Designing a Minibinder for an S23 Ribosomal Protein

The target is an S23 ribosomal protein from Bacteroidota. Its binding site is largely helical, with a hydrophobic patch bordered by aromatic and charged side chains.

Target sequence: MQNYKDLIVWQKSHLLILDIYRIARKFPKEEQYILTSQLKRACLSVVLNIVEGCGKYTDADTANFFQTSLGSIQETEYCLLLSKELEYINTEEYTQLEKSTGAIKGMLIALIKRIRDRSN

Starting minibinder, 77 residues: DSDEKALKKHKKKVEEMLAKGNATFEELDEAIDRLGFLYMEIVAAGEMTDKVMKLLRETLDLLDKIMAELEARAAAQ

Here is the predicted structure of the unmutated complex.
């Protein structure tokens, strides 16, 4: 397996976490702790599952962890959409973050497919 | 290492805080941020042993416990 730091999907996911933590500073603390914590927890999980998948010995295990990461990026997307609809982030901020989550999602799908195809 | 030691120490402090049941919202929010910051620094350092992976997974589990506390407070209001 590649070093996870060489994967573009990891690099983009790491940068996404930094962006999410930066924008979450302006979320109302006492009214939306649940949404804020869900968003932060979900994006950390994206990265950990990529890293864990890269450390596995079998392609099946790697693909399973990348699949879990895909679920986490989908949860991140949902939390971002809700943040935009509650007006905690504006449309421009949401559009940039959605571009990032969309790219990560697409890369995970492609990686999972490639790994599963070669293991057959 | 120093980030790993810091994360273990802070994780234990947060676990004790949750057990007492008297953390403020601000303390819970700060816990999420500090746990997340140390987590990210360890991942960026790139030395991912089984021991470190376990610590990072336990950190995500602790974030789930903080979220459960926040949900319980919301339900009580």

The binder's second and third helices lie across target Leu44 and Leu48, reaching target Tyr4 at one end and Tyr33 at the other. All structures and binding effects here are computed predictions, not experimental measurements. Each step edits the baseline, the best design so far, and only edits from an improving step are carried forward.

Step 1. Binder Met40, in helix 2, rests against target Ile17, Leu18 and Leu44. True or false: Met40→Phe strengthens binding?

Result: False; predicted binding gets much weaker. No reliable bound arrangement emerges, perhaps because a rigid ring cannot fit where flexible methionine does.

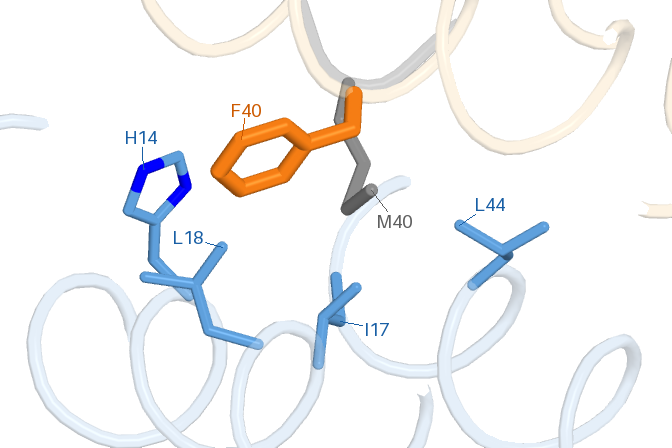
Met40→Phe, with the old side chain gray, the new one orange, and target His14, Ile17, Leu18 and Leu44 blue. Here and below, any dashes link polar atoms that lie close in one sampled model; the text counts only contacts that most of the models share.

Step 2. Binder Gly36, in helix 2, grazes target Tyr21 and Leu44, while binder Asp64, in helix 3, forms a salt bridge with target Arg41. Would Gly36→Ala with Asp64→Gln be a step backward?

Result: Yes, modelled binding worsens. The alanine meets target Tyr21, and the glutamine hydrogen-bonds to target Arg41. Packing elsewhere against target Lys40, Arg41 and Leu44 is lost, which may outweigh those gains.

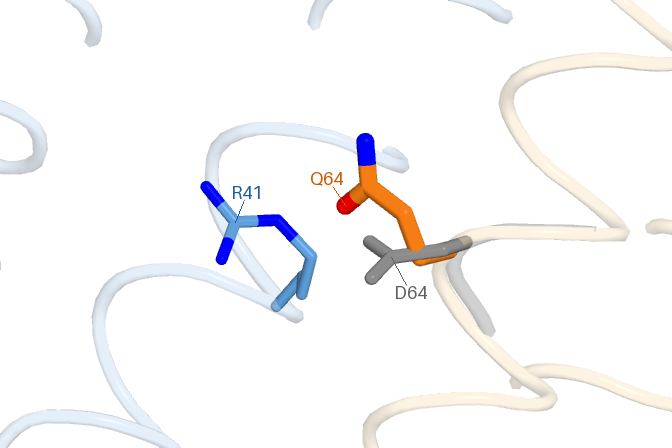
Asp64→Gln beside target Arg41.

Step 3. Binder Gly36 has only that light contact, and binder Ala74, in helix 3, scarcely reaches target Ile34. Suppose we swap in Gly36→Ala and Ala74→Arg. Is that an upgrade?

Result: No, a predicted downgrade. The new side chains meet target Tyr21 and Ile34, respectively. The cost may lie elsewhere, as binder Asp29 loses its salt bridge and binder Ile32 leaves target Lys40.

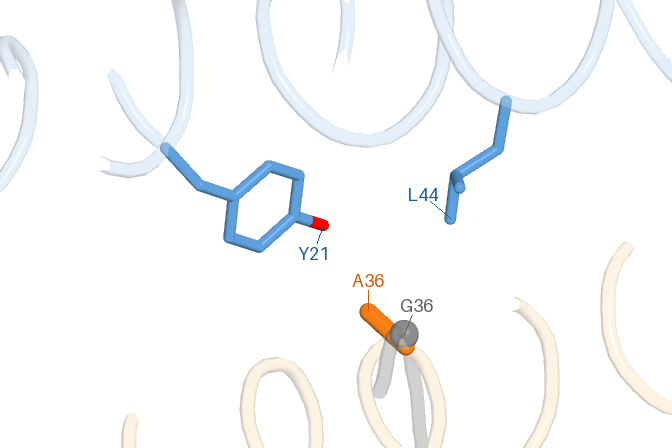
Gly36→Ala near target Tyr21 and Leu44.

Step 4. Binder Ala44, in helix 2, makes a backbone hydrogen bond to target Lys5. Compared with the baseline, does Ala44→Val improve binding?

Result: No, computed binding declines. The hydrogen bond survives, so the contacts offer no explanation, though valine generally suits a helix less well than alanine.

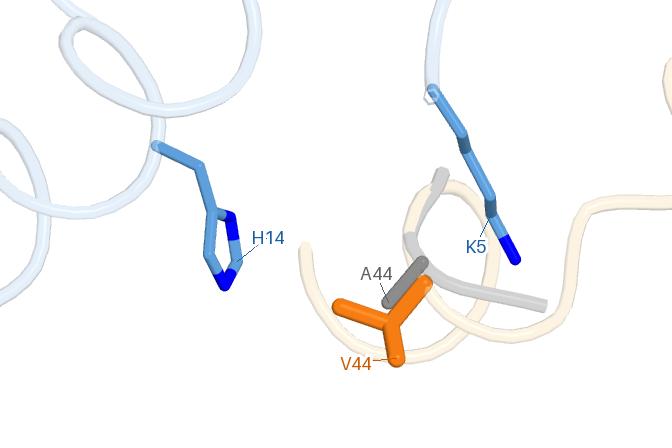
Ala44→Val near target Lys5 and His14.

Step 5. Binder Gly46, in the loop between the two helices, brushes target Tyr4 and Lys5. In which direction, if any, does Gly46→Asp move binding?

Result: Downward; predicted binding deteriorates sharply. The aspartate gains a salt bridge to target Lys5, but the bridge to target Lys29 goes, as does some packing on target Leu44 and Ser45. Replacing glycine may reshape the loop and shift both helices.

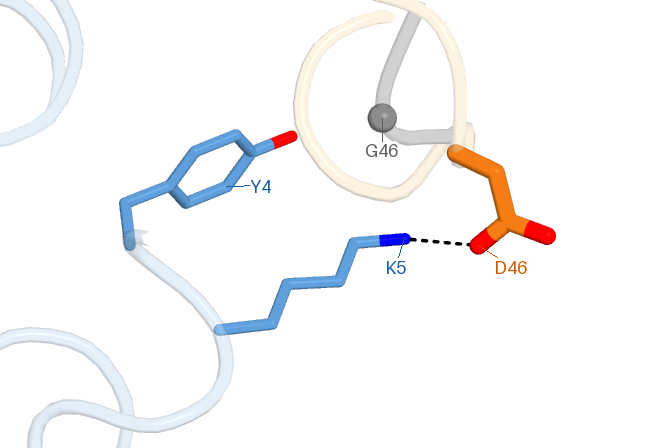
Gly46→Asp near target Tyr4 and Lys5.

Step 6. Binder Asp33, in helix 2, forms a salt bridge with target Lys40. True or false: Asp33→Val strengthens binding?

Result: False; binding is expected to weaken. Valine hardly engages target Tyr21 or Lys40, and binder Asp29 also loses its bridge. This positively charged stretch of the target seems to prefer an acidic partner.

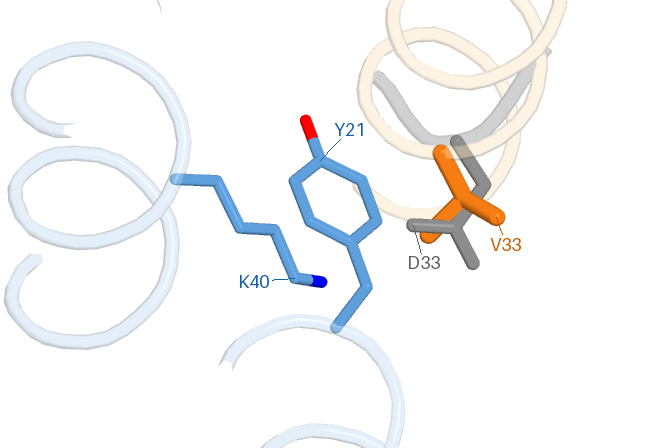
Asp33→Val near target Tyr21 and Lys40.

Step 7. In helix 2, binder Asp29 pairs with target Lys29 and leans on target Tyr33, while binder Ile32 lies against target Ser37 and Lys40. Would Asp29→Ile with Ile32→Leu set the binder back?

Result: Yes, modelled binding worsens greatly. Both positions keep their packing partners, but the salt bridge disappears. Lost charge is a plausible cause, though leucine's different shape may contribute.

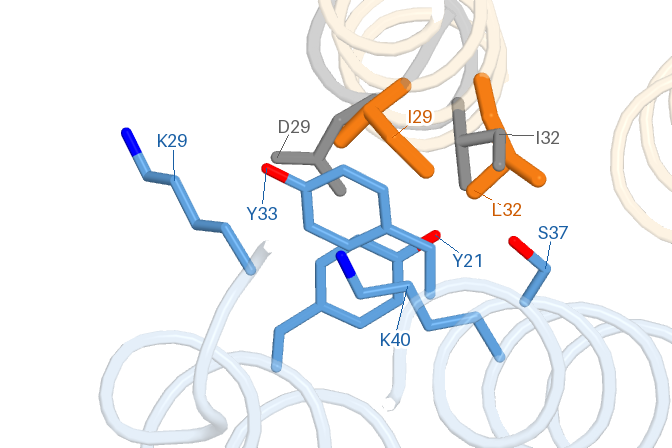
Asp29→Ile and Ile32→Leu among target Tyr21, Lys29, Tyr33, Ser37 and Lys40.

Step 8. In helix 3, binder Asp64 pairs with target Arg41, and binder Leu70 touches target Tyr33. Suppose we introduce Asp64→Gln and Leu70→Trp. Is that an upgrade?

Result: Yes, a large predicted upgrade, and both edits enter the baseline. The glutamine lies along target Arg41, and the tryptophan settles on target Ile34, as does binder Phe25. Binder Asp29 trades target Lys29 for target Ser37 and Lys40, while some contacts with target Leu44 lapse. The broad ring may help reseat the binder, but neither edit is tested alone.

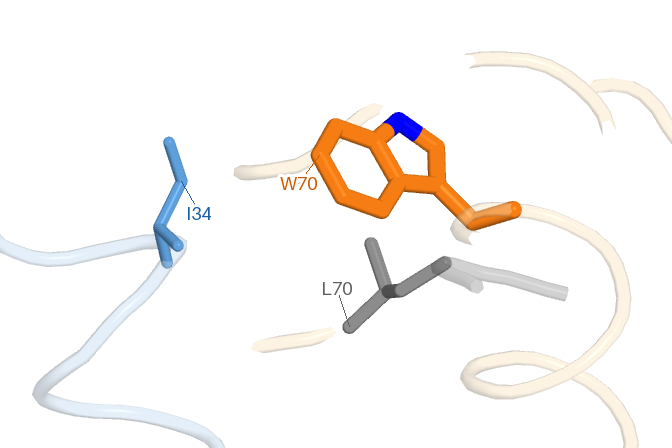
Leu70→Trp beside target Ile34, with the old binder laid onto the new pose.

Step 9. In helix 3, binder Met53 covers target Leu48, Val51 and Glu52, and binder Leu56 also meets target Leu48. Does Met53→Asp with Leu56→Pro bind better than the baseline?

Result: No, predicted binding declines steeply, leaving no dependable pose. Proline probably disrupts the helix, and aspartate brings charge to a greasy patch beside an acidic target residue.

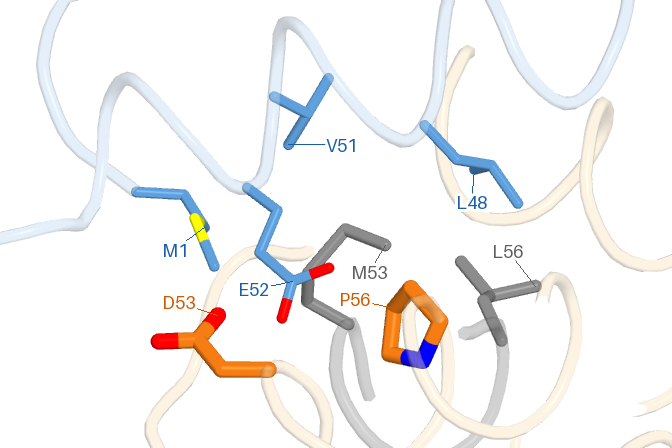
Met53→Asp and Leu56→Pro overlaid on the earlier pose, near target Leu48, Val51 and Glu52.

Step 10. Binder Met48, in the loop, contacts target Tyr4 and Val51. Binder Arg57, in helix 3, hydrogen-bonds to target Asn49 and forms a salt bridge with target Glu52. Which way does binding go with Met48→Leu and Arg57→Lys?

Result: Far downward in the prediction, with no convincing complex. Both edits look conservative, yet leucine lacks methionine's reach and lysine offers fewer hydrogen bonds than arginine. Either could matter.

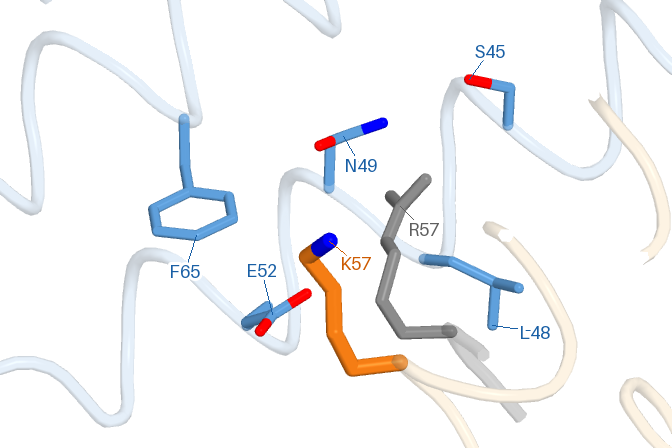
Arg57→Lys overlaid on the earlier pose, near target Leu48, Asn49 and Glu52.

Step 11. In helix 2, binder Phe25 touches target Tyr33 and Ile34. Binder Tyr39 hydrogen-bonds to target Trp10 and His14 and nestles among target Ile17, Leu44, Val47 and Leu48. True or false: Phe25→Leu with Tyr39→Trp strengthens binding?

Result: False; computed binding is far weaker, and the binder's placement becomes uncertain. Tryptophan may be too bulky for the tyrosine's niche and lacks its hydroxyl, while leucine offers less surface than phenylalanine.

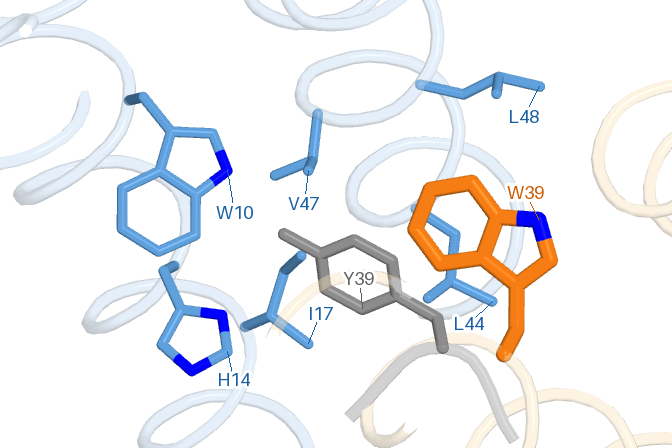
Tyr39→Trp among target Trp10, His14, Ile17, Leu44, Val47 and Leu48.

Step 12. Binder Asp50, early in helix 3, just reaches target Met1, and binder Arg57 holds target Asn49 and Glu52. Would Asp50→Leu with Arg57→Thr be a step backward?

Result: Yes, predicted binding worsens severely, and no clear binding mode remains. Threonine is short and uncharged, so losing the arginine is again a suspect, although again it is not the only change.

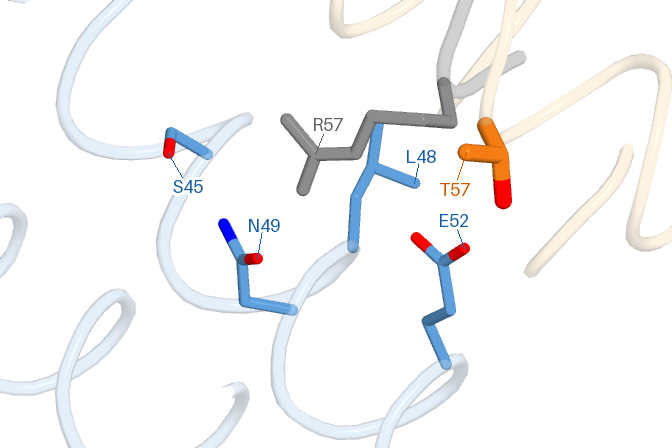
Arg57→Thr overlaid on the earlier pose, near target Ser45, Leu48, Asn49 and Glu52.

Step 13. Binder Leu60, midway along helix 3, sits among target Arg41, Leu44, Ser45 and Leu48. Suppose we make Leu60→Ala. Is that an upgrade?

Result: No, a major predicted downgrade. This edit alone leaves the binder without a reliable pose, probably because alanine opens a gap at the center of the interface.

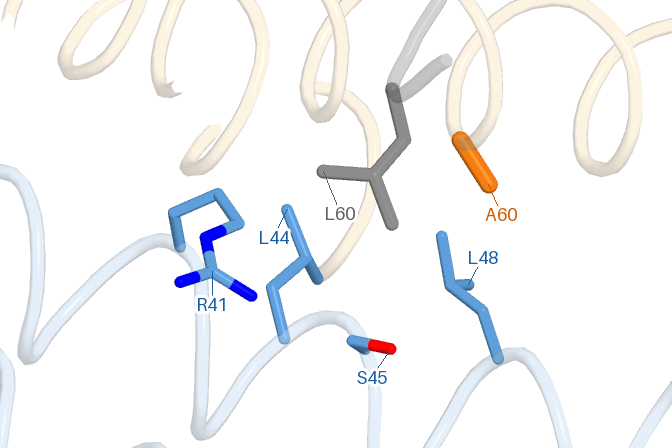
Leu60→Ala overlaid on the earlier pose, among target Arg41, Leu44, Ser45 and Leu48.

Step 14. Binder Glu26, in helix 2, leans on target Tyr33, and binder Met48 on target Tyr4 and Val51. Does Glu26→Pro with Met48→Val improve on the baseline?

Result: No, modelled binding declines. Proline makes no lasting contact, and valine keeps only target Tyr4. A backbone hydrogen bond to target Lys5 and some packing on target Glu52 also go, suggesting a looser fit at both ends.

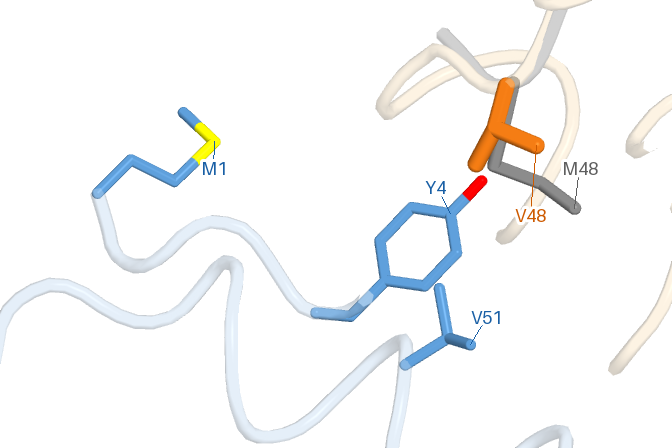
Met48→Val near target Met1, Tyr4 and Val51.

Step 15. Binder Gly36 still only skims target Tyr21 and Leu44. In which direction, if any, does Gly36→Ala alone move binding?

Result: Upward; predicted binding improves, and the edit joins the baseline. The alanine rests on target Tyr21, which also gains a hydrogen bond with binder Asp33, while several other contacts rearrange. The methyl group probably fills a small space and steadies the helix. Steps 2 and 3 include this edit too, so their losses may reflect its companions or the older baseline.

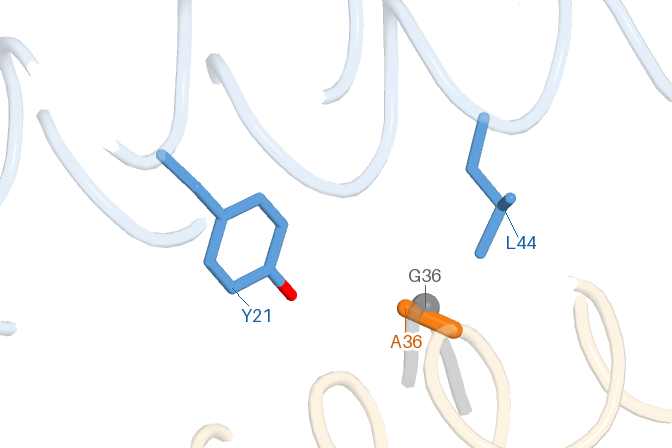
Gly36→Ala beside target Tyr21 and Leu44.

Step 16. Binder Asp33 now bonds with target Tyr21 and Lys40, and binder Met67, in helix 3, lies across target Ser37, Gln38 and Arg41. True or false: Asp33→Val with Met67→Phe strengthens binding?

Result: False; expected binding is much weaker, with no trustworthy pose. Valine cannot make the aspartate's polar bonds and is unfavorable alone in step 6. The phenylalanine may add crowding.

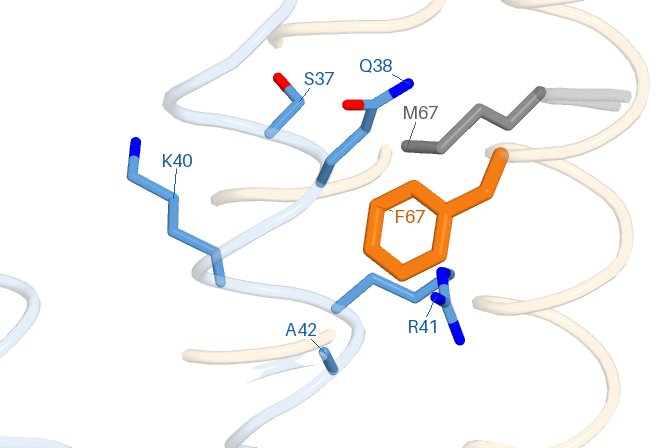
Met67→Phe overlaid on the earlier pose, near target Ser37, Gln38 and Arg41.

Step 17. Binder Phe37, in helix 2, has no consistent contact with the target, and binder Met53 now rests only on target Val51. Would Phe37→Ala with Met53→Gly be a step backward?

Result: No, a predicted step forward, and both edits are kept. The alanine makes no stable contact, and the glycine merely grazes target Glu52. However, binder Asp50 now meets target Met1, and binder Arg57 meets target Leu48. Removing bulk may let these neighbors settle closer, though the contacts do not show which edit helps.

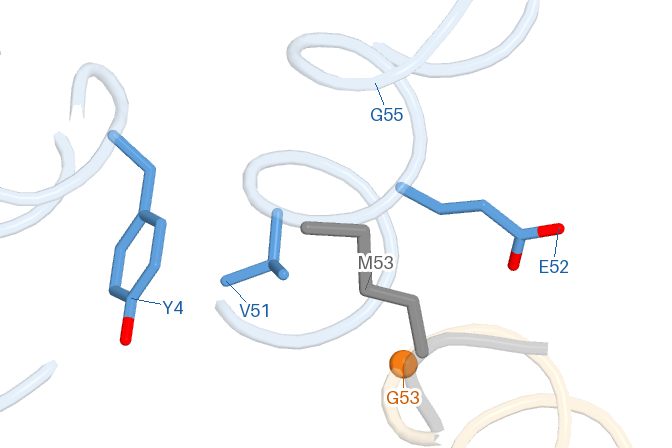
Met53→Gly near target Tyr4, Val51, Glu52 and Gly55.

Step 18. Binder Met40 fits against target His14, Ile17 and Leu18, and binder Trp70 against target Ile34. Suppose we swap in Met40→Asn and Trp70→Lys. Is that an upgrade?

Result: No, a steep predicted downgrade, with no well-defined complex. Both edits put polar groups against largely hydrophobic surfaces, which probably weakens two separate footholds.

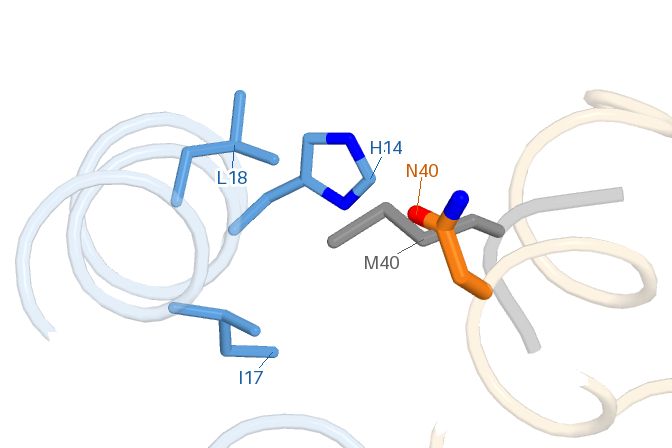
Met40→Asn overlaid on the earlier pose, near target His14, Ile17 and Leu18.

The best design overall comes from step 17. It carries Gly36→Ala, Phe37→Ala, Met53→Gly, Asp64→Gln and Leu70→Trp, and is predicted to bind far better than the start, with a confidently modelled interface.

Final sequence: DSDEKALKKHKKKVEEMLAKGNATFEELDEAIDRLAALYMEIVAAGEMTDKVGKLLRETLDLLQKIMAEWEARAAAQ

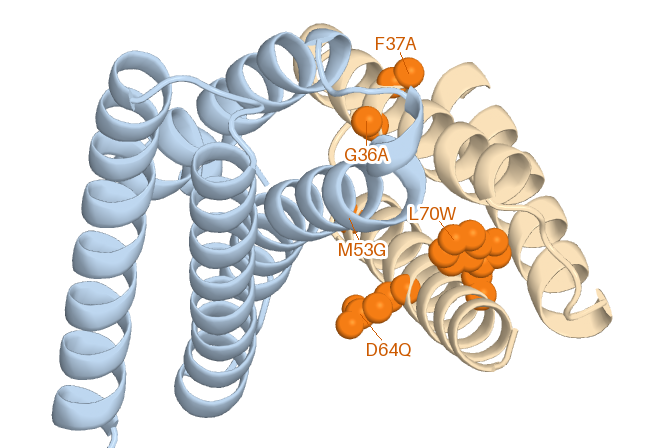
The final complex, with the target pale blue, the binder pale orange, and side chains that differ from the start as orange spheres.

So what does this target want? At the center, the predictions favor closely fitted hydrophobic side chains: binder Leu60 against target Leu44 and Leu48, flexible binder Met40 against target Ile17 and Leu18, and small binder Ala36 against target Tyr21. Beside them, they favor acidic binder Asp33 facing target Lys40. Single edits support each of these choices.

Paired edits give less certain support to binder Tyr39 bonding with target Trp10 and His14, binder Asp29 and Arg57 complementing target Lys40 and Glu52, and binder Met48 reaching target Tyr4 and Val51. Binder Trp70 on target Ile34 is favored together with binder Gln64 along target Arg41, and small residues are favored jointly at binder positions 37 and 53.

On the binder, the predictions argue against shrinking Leu60 to alanine, putting phenylalanine at position 40, placing valine at 33 or 44, or replacing loop Gly46 with aspartate. More tentatively, they disfavor proline within helix 3 and polar replacements at the hydrophobic footholds. A new contact appears to help only when the rest of the interface still fits around it.